# A minibinder at the helices and loops of a DUF86 protein

The target is a DUF86 domain-containing protein from a Methanosarcinales archaeon, and the starting design is a 65-residue minibinder.

Target sequence: MENDYFRKSVEFLERGKKEYEDGIKERDTIKIREGCEKIFHSFVELSNGILREHGIQLPTNHKERSKVLDTFGLDTTYDWIKERLHDTCYYGEVIDTKWLKKAIDTVEEEINRWRSR

Starting design: RTYLEVELDDEGEATIFVFPGSPGGAPPPLALTVDDLTPEELAAYQRARAAARRRGRSRFVIELD

Structure prediction before any mutation:
Amino acid sequence: MENDYFRKSVEFLERGKKEYEDGIKERDTIKIREGCEKIFHSFVELSNGILREHGIQLPTNHKERSKVLDTFGLDTTYDWIKERLHDTCYYGEVIDTKWLKKAIDTVEEEINRWRSR
Amino acid sequence: RTYLEVELDDEGEATIFVFPGSPGGAPPPLALTVDDLTPEELAAYQRARAAARRRGRSRFVIELD
């Protein structure tokens, strides 16, 4: 049975993807940015699930999270996903779907990989 | 009225900027790929791209209703 963090990661991913896709169809930049943030949080929840599963104290900031994820080979992935979805799309209001699609695919691939163990 | 401003890179890949008014203003908040275009937008894009290639241009504008 999955821990609650893995379930939340899937929920955030599903809602975030729908919101992002709807935003693209509607040309609604607010909806796109909200989708980006939810998809970023799906990866944050994934990482929380991994850390709790291994008895690691959950980080309280982005820098600490990146550091602890190094143990799982996920630190550079996390940093890149954060840059694309959180920093650039959500806060930066710069929407470039070429890079966002790659970031979203990466989040989905990691969630699926960890859930299929 | 919506305008699409297209920039082609050296490999022919397009970045498509969506403007809700006239092009040439502040940097647009939304840059798309060809895969993000509606069927109407895609048809207009294909025609404008063909015309731009005949004139040797890597940048062109598509006006939509």

The binder lays its third strand alongside the target, with Pro29 and Ala31 making backbone hydrogen bonds to the target's Ile95, and Ala31 also to its Thr97. In the following loop, the binder's Thr33 rests on target Lys98, and Asp36 lies against target Ile24 and Thr97. Glu41, in the binder's first helix, forms a salt bridge with target Arg27.

All structures and binding outcomes here are computed from modeled complexes, not measured. Each mutant is compared with the parent sequence, the best design up to that point, and every change is to the binder.

## Ala31→Pro + Leu37→Ile + Glu41→Asp

Computed binding goes down sharply, and the model cannot place the mutant reliably. Ala31 hydrogen-bonds to the target backbone at Ile95 and Thr97. Proline has no amide hydrogen to donate and fits strands poorly, making it the likeliest cause, although the other changes are not tested separately. The starting design remains the parent.

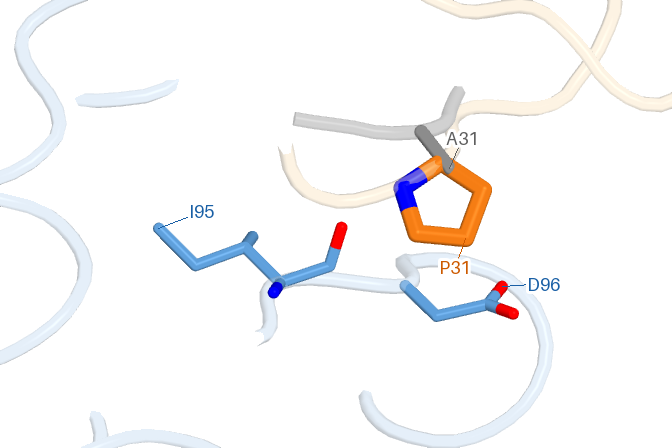
Ala31→Pro laid onto the parent's pose near target Ile95 and Asp96, with the old side chain gray, the new one orange and target residues blue. In every panel, a dashed line is a polar contact in that particular model; the description keeps to bonds found in a majority of the models.

## Leu32→Met + Asp36→Lys + Glu41→Gly

This mutant is predicted to bind far worse and is set aside. No dependable complex emerges. In the parent, Leu32 only grazes the target, Asp36 hydrogen-bonds to target Arg27 and Thr97, and Glu41 pairs with Arg27. Glycine cannot make that salt bridge and may also loosen the helix.

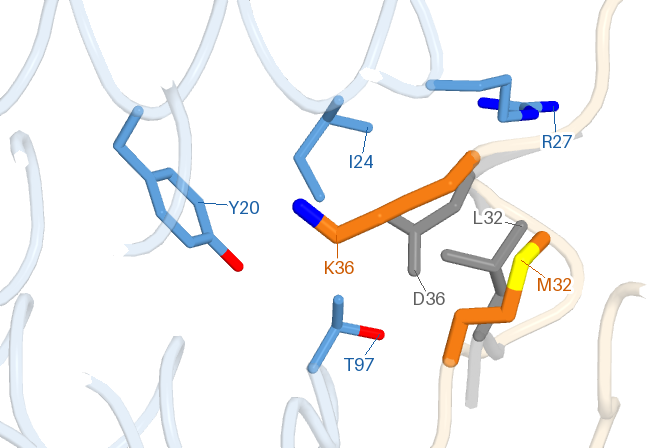
Asp36→Lys and Leu32→Met laid onto the parent's pose near target Tyr20, Ile24, Arg27 and Thr97.

## Pro29→Ser + Asp36→Lys

Predicted affinity is about the same, so the parent stays. Ser29 keeps the backbone bond to target Ile95. Lys36 gives up aspartate's hydrogen bond to target Thr97 but still rests against Ile24 and Thr97, and it reaches target Glu21 for a salt bridge. Since lysine is tolerated here, the previous loss more probably involves position 32 or 41.

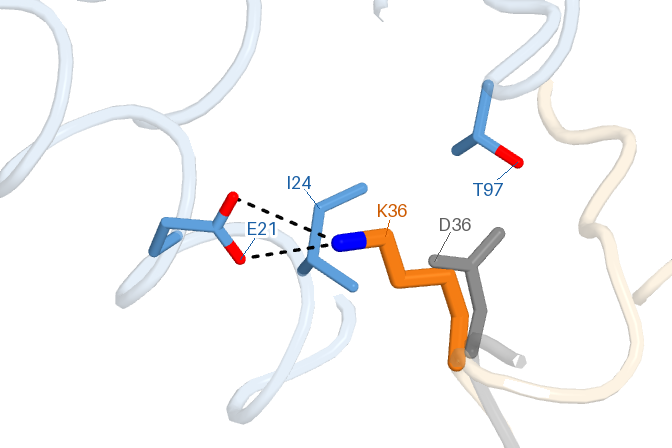
Asp36→Lys beside target Glu21, Ile24 and Thr97.

## Ala31→Ile + Thr33→Arg

The pair brings a predicted gain and becomes the parent sequence. Ile31 retains alanine's backbone bonds and its contact with target Asp96, and its branched side chain suits a strand. Arg33 trades threonine's hydrogen bond to target Thr97 for a salt bridge with Asp96, while still lying against the target's Lys98. The new charge pair plausibly outweighs the nearby like charge of that lysine, though either change could contribute.

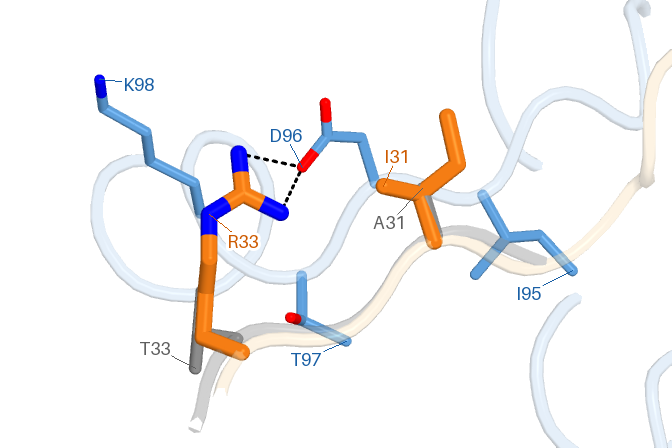
Ala31→Ile and Thr33→Arg with target Ile95, Asp96, Thr97 and Lys98.

## Pro29→Leu + Leu30→Met + Asp65→Asn

Computed binding goes up, and all three changes are carried forward. Leu29 loses proline's backbone bond to target Ile95 and settles against target Thr29. Met30 keeps leucine's contacts with the target's Arg27 and Ile95 and also reaches its Ile32, suggesting that a longer, flexible nonpolar chain covers this patch more fully. Neither residue at position 65 holds a lasting contact.

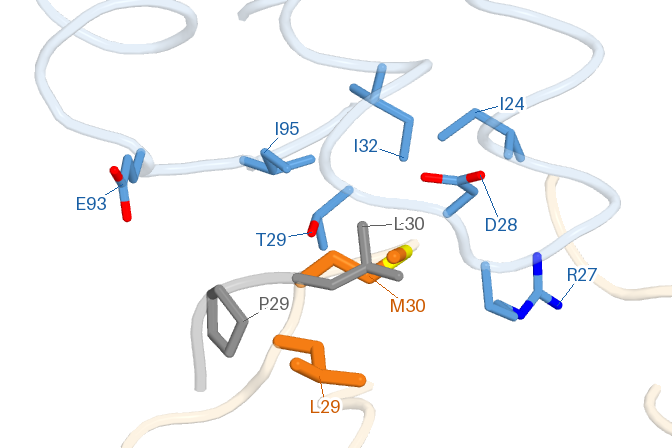
Leu30→Met and Pro29→Leu near target Arg27, Thr29, Ile32 and Ile95.

## Asp35→Glu + Thr38→Asn + Glu41→Asp + Leu64→Val

The mutant is predicted to bind better and takes over as parent. Glu35 preserves the salt bridge to target Lys101 and adds a hydrogen bond between its own backbone and target Lys25. Where Thr38 only brushed target Arg27, Asn38 lies against Lys25 and hydrogen-bonds to that residue's backbone. Asp41 still pairs with Arg27, and Val64 now skims it.

Elsewhere, the binder's Thr2 and Asn65 engage Arg27, and its Leu32 meets target Ile24. The gain may come from this broader hold on the target's helix and adjoining loop, with no single change isolated.

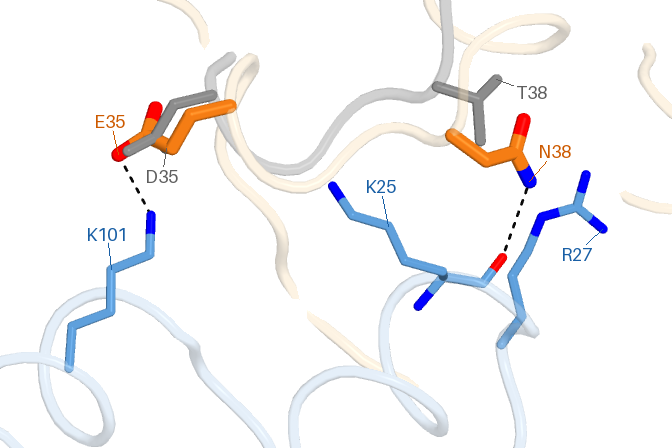
Asp35→Glu and Thr38→Asn with target Lys25, Arg27 and Lys101.

## Tyr3→Phe + Glu40→Ala

Computed binding holds level, and neither change is kept. Neither position has a persistent target contact before or after, so the lost hydroxyl and charge appear to matter little to recognition.

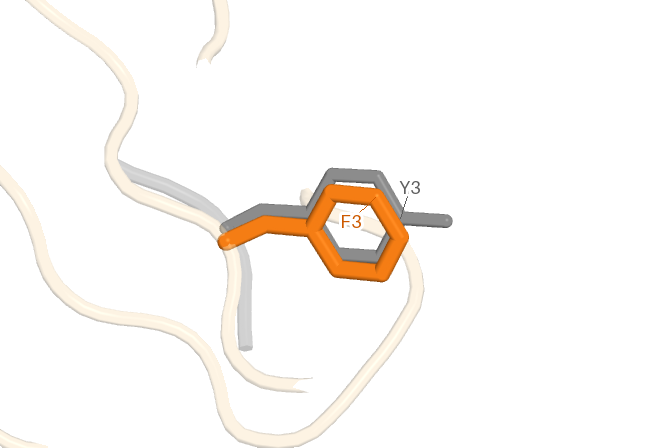
Tyr3→Phe, with no target residue close enough to be drawn.

## Thr2→Ile + Arg33→Ser + Glu35→Asp + Asn38→Thr

A large predicted loss leaves the parent in place. Ile2 still leans on target Arg27, but Ser33 exchanges the contacts with target Asp96 and Lys98 for a hydrogen bond to Lys101. Asp35 keeps its salt bridge, yet positions 35 and 38 both lose their hydrogen bonds to target Lys25. The shorter side chains seem to weaken the loop's hold on both sides of the site.

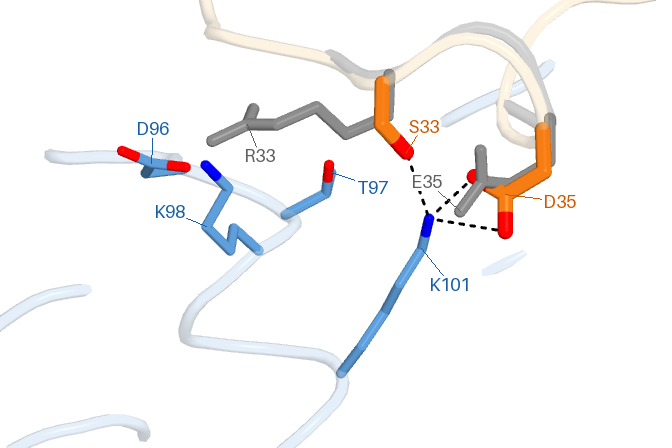
Arg33→Ser and Glu35→Asp near target Asp96, Thr97, Lys98 and Lys101.

## Tyr3→Phe + Leu4→Phe + Tyr45→Phe

By the model, this mutant is much less likely to bind, and it is dropped. Its position on the target is uncertain. None of the three original residues touches the target consistently, so the contacts do not explain the result.

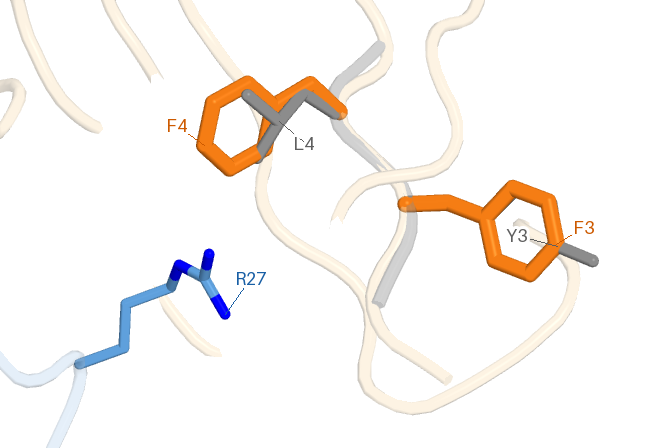
Tyr3→Phe and Leu4→Phe laid onto the parent's pose near target Arg27.

## Val18→Ile + Leu29→Phe + Glu35→Arg + Asn38→Asp

Predicted affinity is far lower, with no trustworthy binding arrangement, and the parent stands. Arg35 puts a positive charge where glutamate paired with target Lys101, a plausible source of repulsion. The other changes alter a slight contact with target Arg27 (Val18), packing on Thr29 (Leu29) and the hold on Lys25 (Asn38), so they may share responsibility.

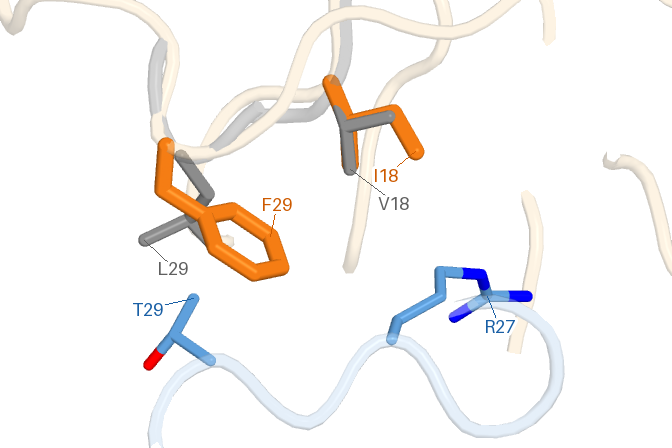
Leu29→Phe and Val18→Ile laid onto the parent's pose near target Arg27 and Thr29.

## Leu4→Phe + Ala26→Gln + Arg57→Glu

There is no appreciable predicted gain or loss, and the parent is retained. Unlike leucine, Phe4 reaches target Arg27, but the added contact brings no evident benefit. Positions 26 and 57 stay out of steady contact, which may be why even a charge reversal is tolerated.

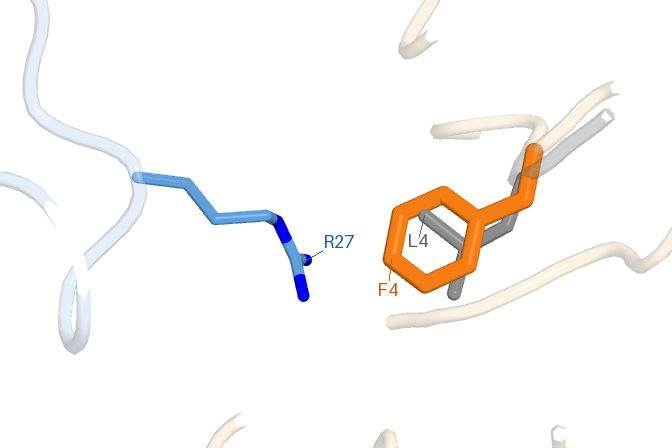
Leu4→Phe beside target Arg27.

## Leu4→Phe + Phe19→Tyr

The mutant is predicted to bind about as well as the parent and is not adopted. Phe4 again lies against target Arg27, while the binder's Thr2 loses its contact there, so one may simply substitute for the other. Position 19 has no regular target partner with either ring.

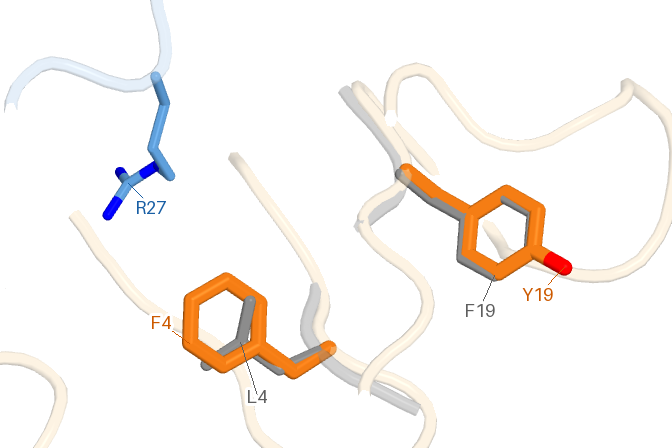
Leu4→Phe and Phe19→Tyr, with target Arg27.

## Ile31→Leu + Glu35→Gly + Leu37→Ile + Asn65→Asp

Computed binding goes down steeply, the model finds no convincing complex, and the changes are discarded. Gly35 cannot form glutamate's salt bridge to target Lys101 and may make the loop floppier. Leu31 and Asp65 could in principle keep the backbone bonds of their predecessors, and Leu37 only skims target Lys25. Position 35 is therefore a reasonable but unproven suspect.

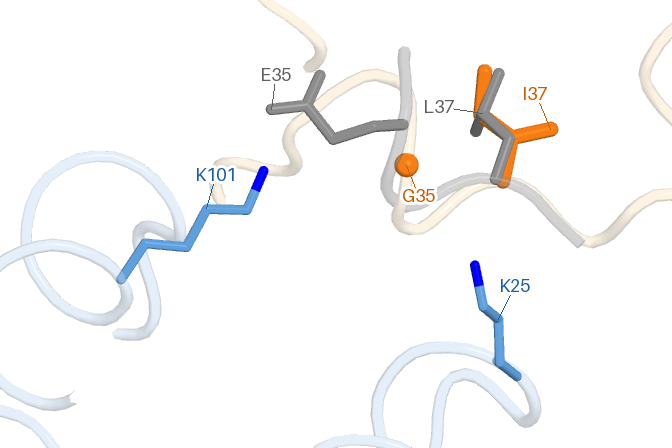
Glu35→Gly and Leu37→Ile laid onto the parent's pose near target Lys25 and Lys101.

## Arg33→Lys + Glu35→Arg + Asp36→Leu + Leu37→Glu

The result is a large predicted loss with no reliable placement, so the parent carries on. In the parent, Glu35 and Asp36 both pair with target Lys101, and Arg33 pairs with target Asp96. The mutant removes both of those acids and puts a positive charge at 35, probably spoiling the electrostatic match. The new acid at 37 does not rescue it.

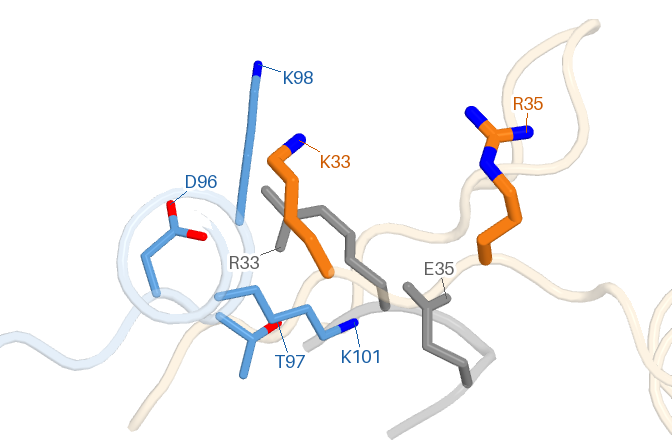
Arg33→Lys and Glu35→Arg laid onto the parent's pose near target Asp96, Thr97, Lys98 and Lys101.

## Phe17→Glu + Tyr45→Phe

Predicted affinity is essentially unchanged, and so is the parent. Both positions remain without a stable target contact. Tyr3→Phe, Leu4→Phe and Tyr45→Phe have now each been tolerated in other company, which suggests that their earlier joint loss depends on the combination.

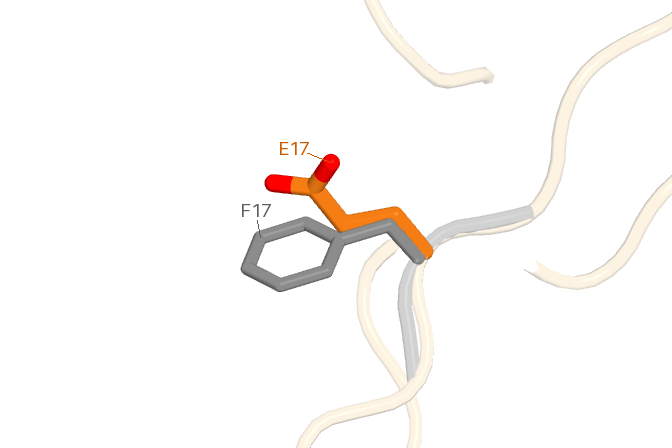
Phe17→Glu, with no target residue near enough to be shown.

## Arg33→Thr + Val64→Asp

This pair is predicted to bind much worse and is rejected. Like serine before it, Thr33 hydrogen-bonds to target Lys101 but lacks arginine's contacts with Asp96 and Lys98. Asp64 loses valine's light touch on target Arg27, and the hydrogen bonds from the binder's Asn38 to Lys25 and Asn65 to Arg27 also disappear. Either change could underlie the loss.

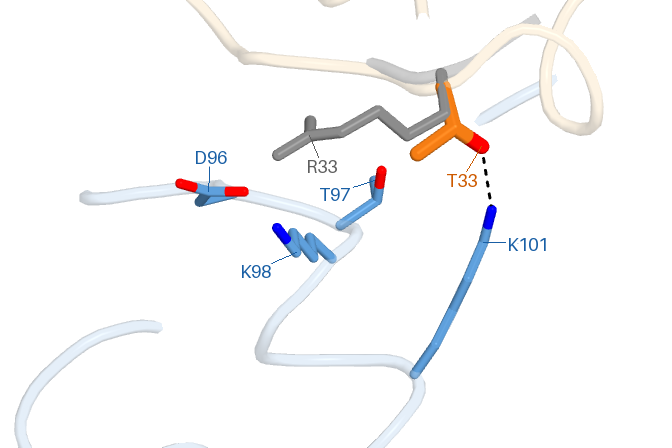
Arg33→Thr near target Asp96, Thr97, Lys98 and Lys101.

## Arg33→Lys + Glu35→Lys

Computed binding goes down markedly, and the parent is kept. Lys33 is still positive, yet it makes no salt bridge to target Asp96 and only grazes Thr97, hinting that arginine's reach and broad guanidinium group matter. Lys35 retains the backbone bond to target Lys25 but sets a like charge beside Lys101, where an attraction used to be.

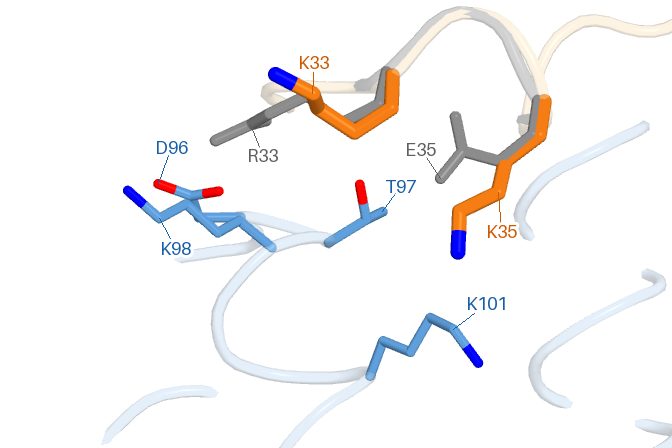
Glu35→Lys and Arg33→Lys near target Asp96, Thr97, Lys98 and Lys101.

## Glu35→Val + Leu37→Tyr

The model makes this mutant far less likely to bind and gives it no settled position, so it is not taken forward. Valine offers no charge to target Lys101, and tyrosine adds bulk where Leu37 just brushed target Lys25. The lost acid fits the pattern at position 35, although crowding by the ring cannot be excluded.

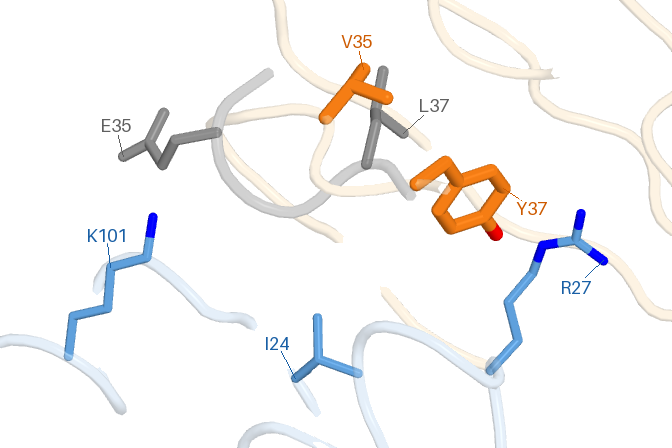
Glu35→Val and Leu37→Tyr laid onto the parent's pose near target Ile24, Arg27 and Lys101.

## The resulting design

The best design combines Pro29→Leu + Leu30→Met + Ala31→Ile + Thr33→Arg + Asp35→Glu + Thr38→Asn + Glu41→Asp + Leu64→Val + Asp65→Asn. It is predicted to bind far better than the starting design, and its interface is modeled with confidence.

Final sequence: RTYLEVELDDEGEATIFVFPGSPGGAPPLMILRVEDLNPEDLAAYQRARAAARRRGRSRFVIEVN

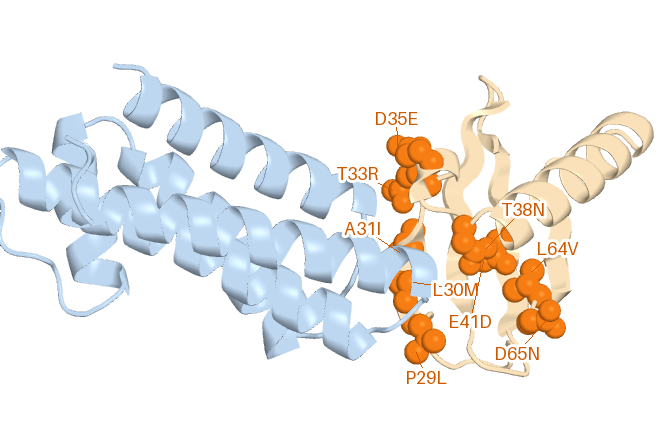
The whole final complex, with the target pale blue, the binder pale orange and the side chains that differ from the start as orange spheres.

## What the target asks of a binder

The predictions favor a strand that hydrogen-bonds to the target backbone at Ile95 and Thr97, with a strand-friendly residue such as isoleucine at binder position 31. Nonpolar neighbors complete the fit: Leu29 on target Thr29, Met30 on target Ile32 and Ile95, and Leu32 on target Ile24.

Beyond the strand, they favor complementary charges: arginine at binder position 33 for target Asp96, acids at 35 and 36 for Lys101, and an acid at 41 for Arg27. Position 36 may be less strict, having accepted lysine in an early background. The binder's Glu35 and Asn38 also hold target Lys25, while its Thr2 and Asn65 add contacts to Arg27.

The model argues against proline at 31, glycine at 41, replacing Arg33 even with lysine, and any loss of the acid at 35, though each was tested only alongside other changes. Changes away from the interface bring no predicted gain on their own, and several together can be costly.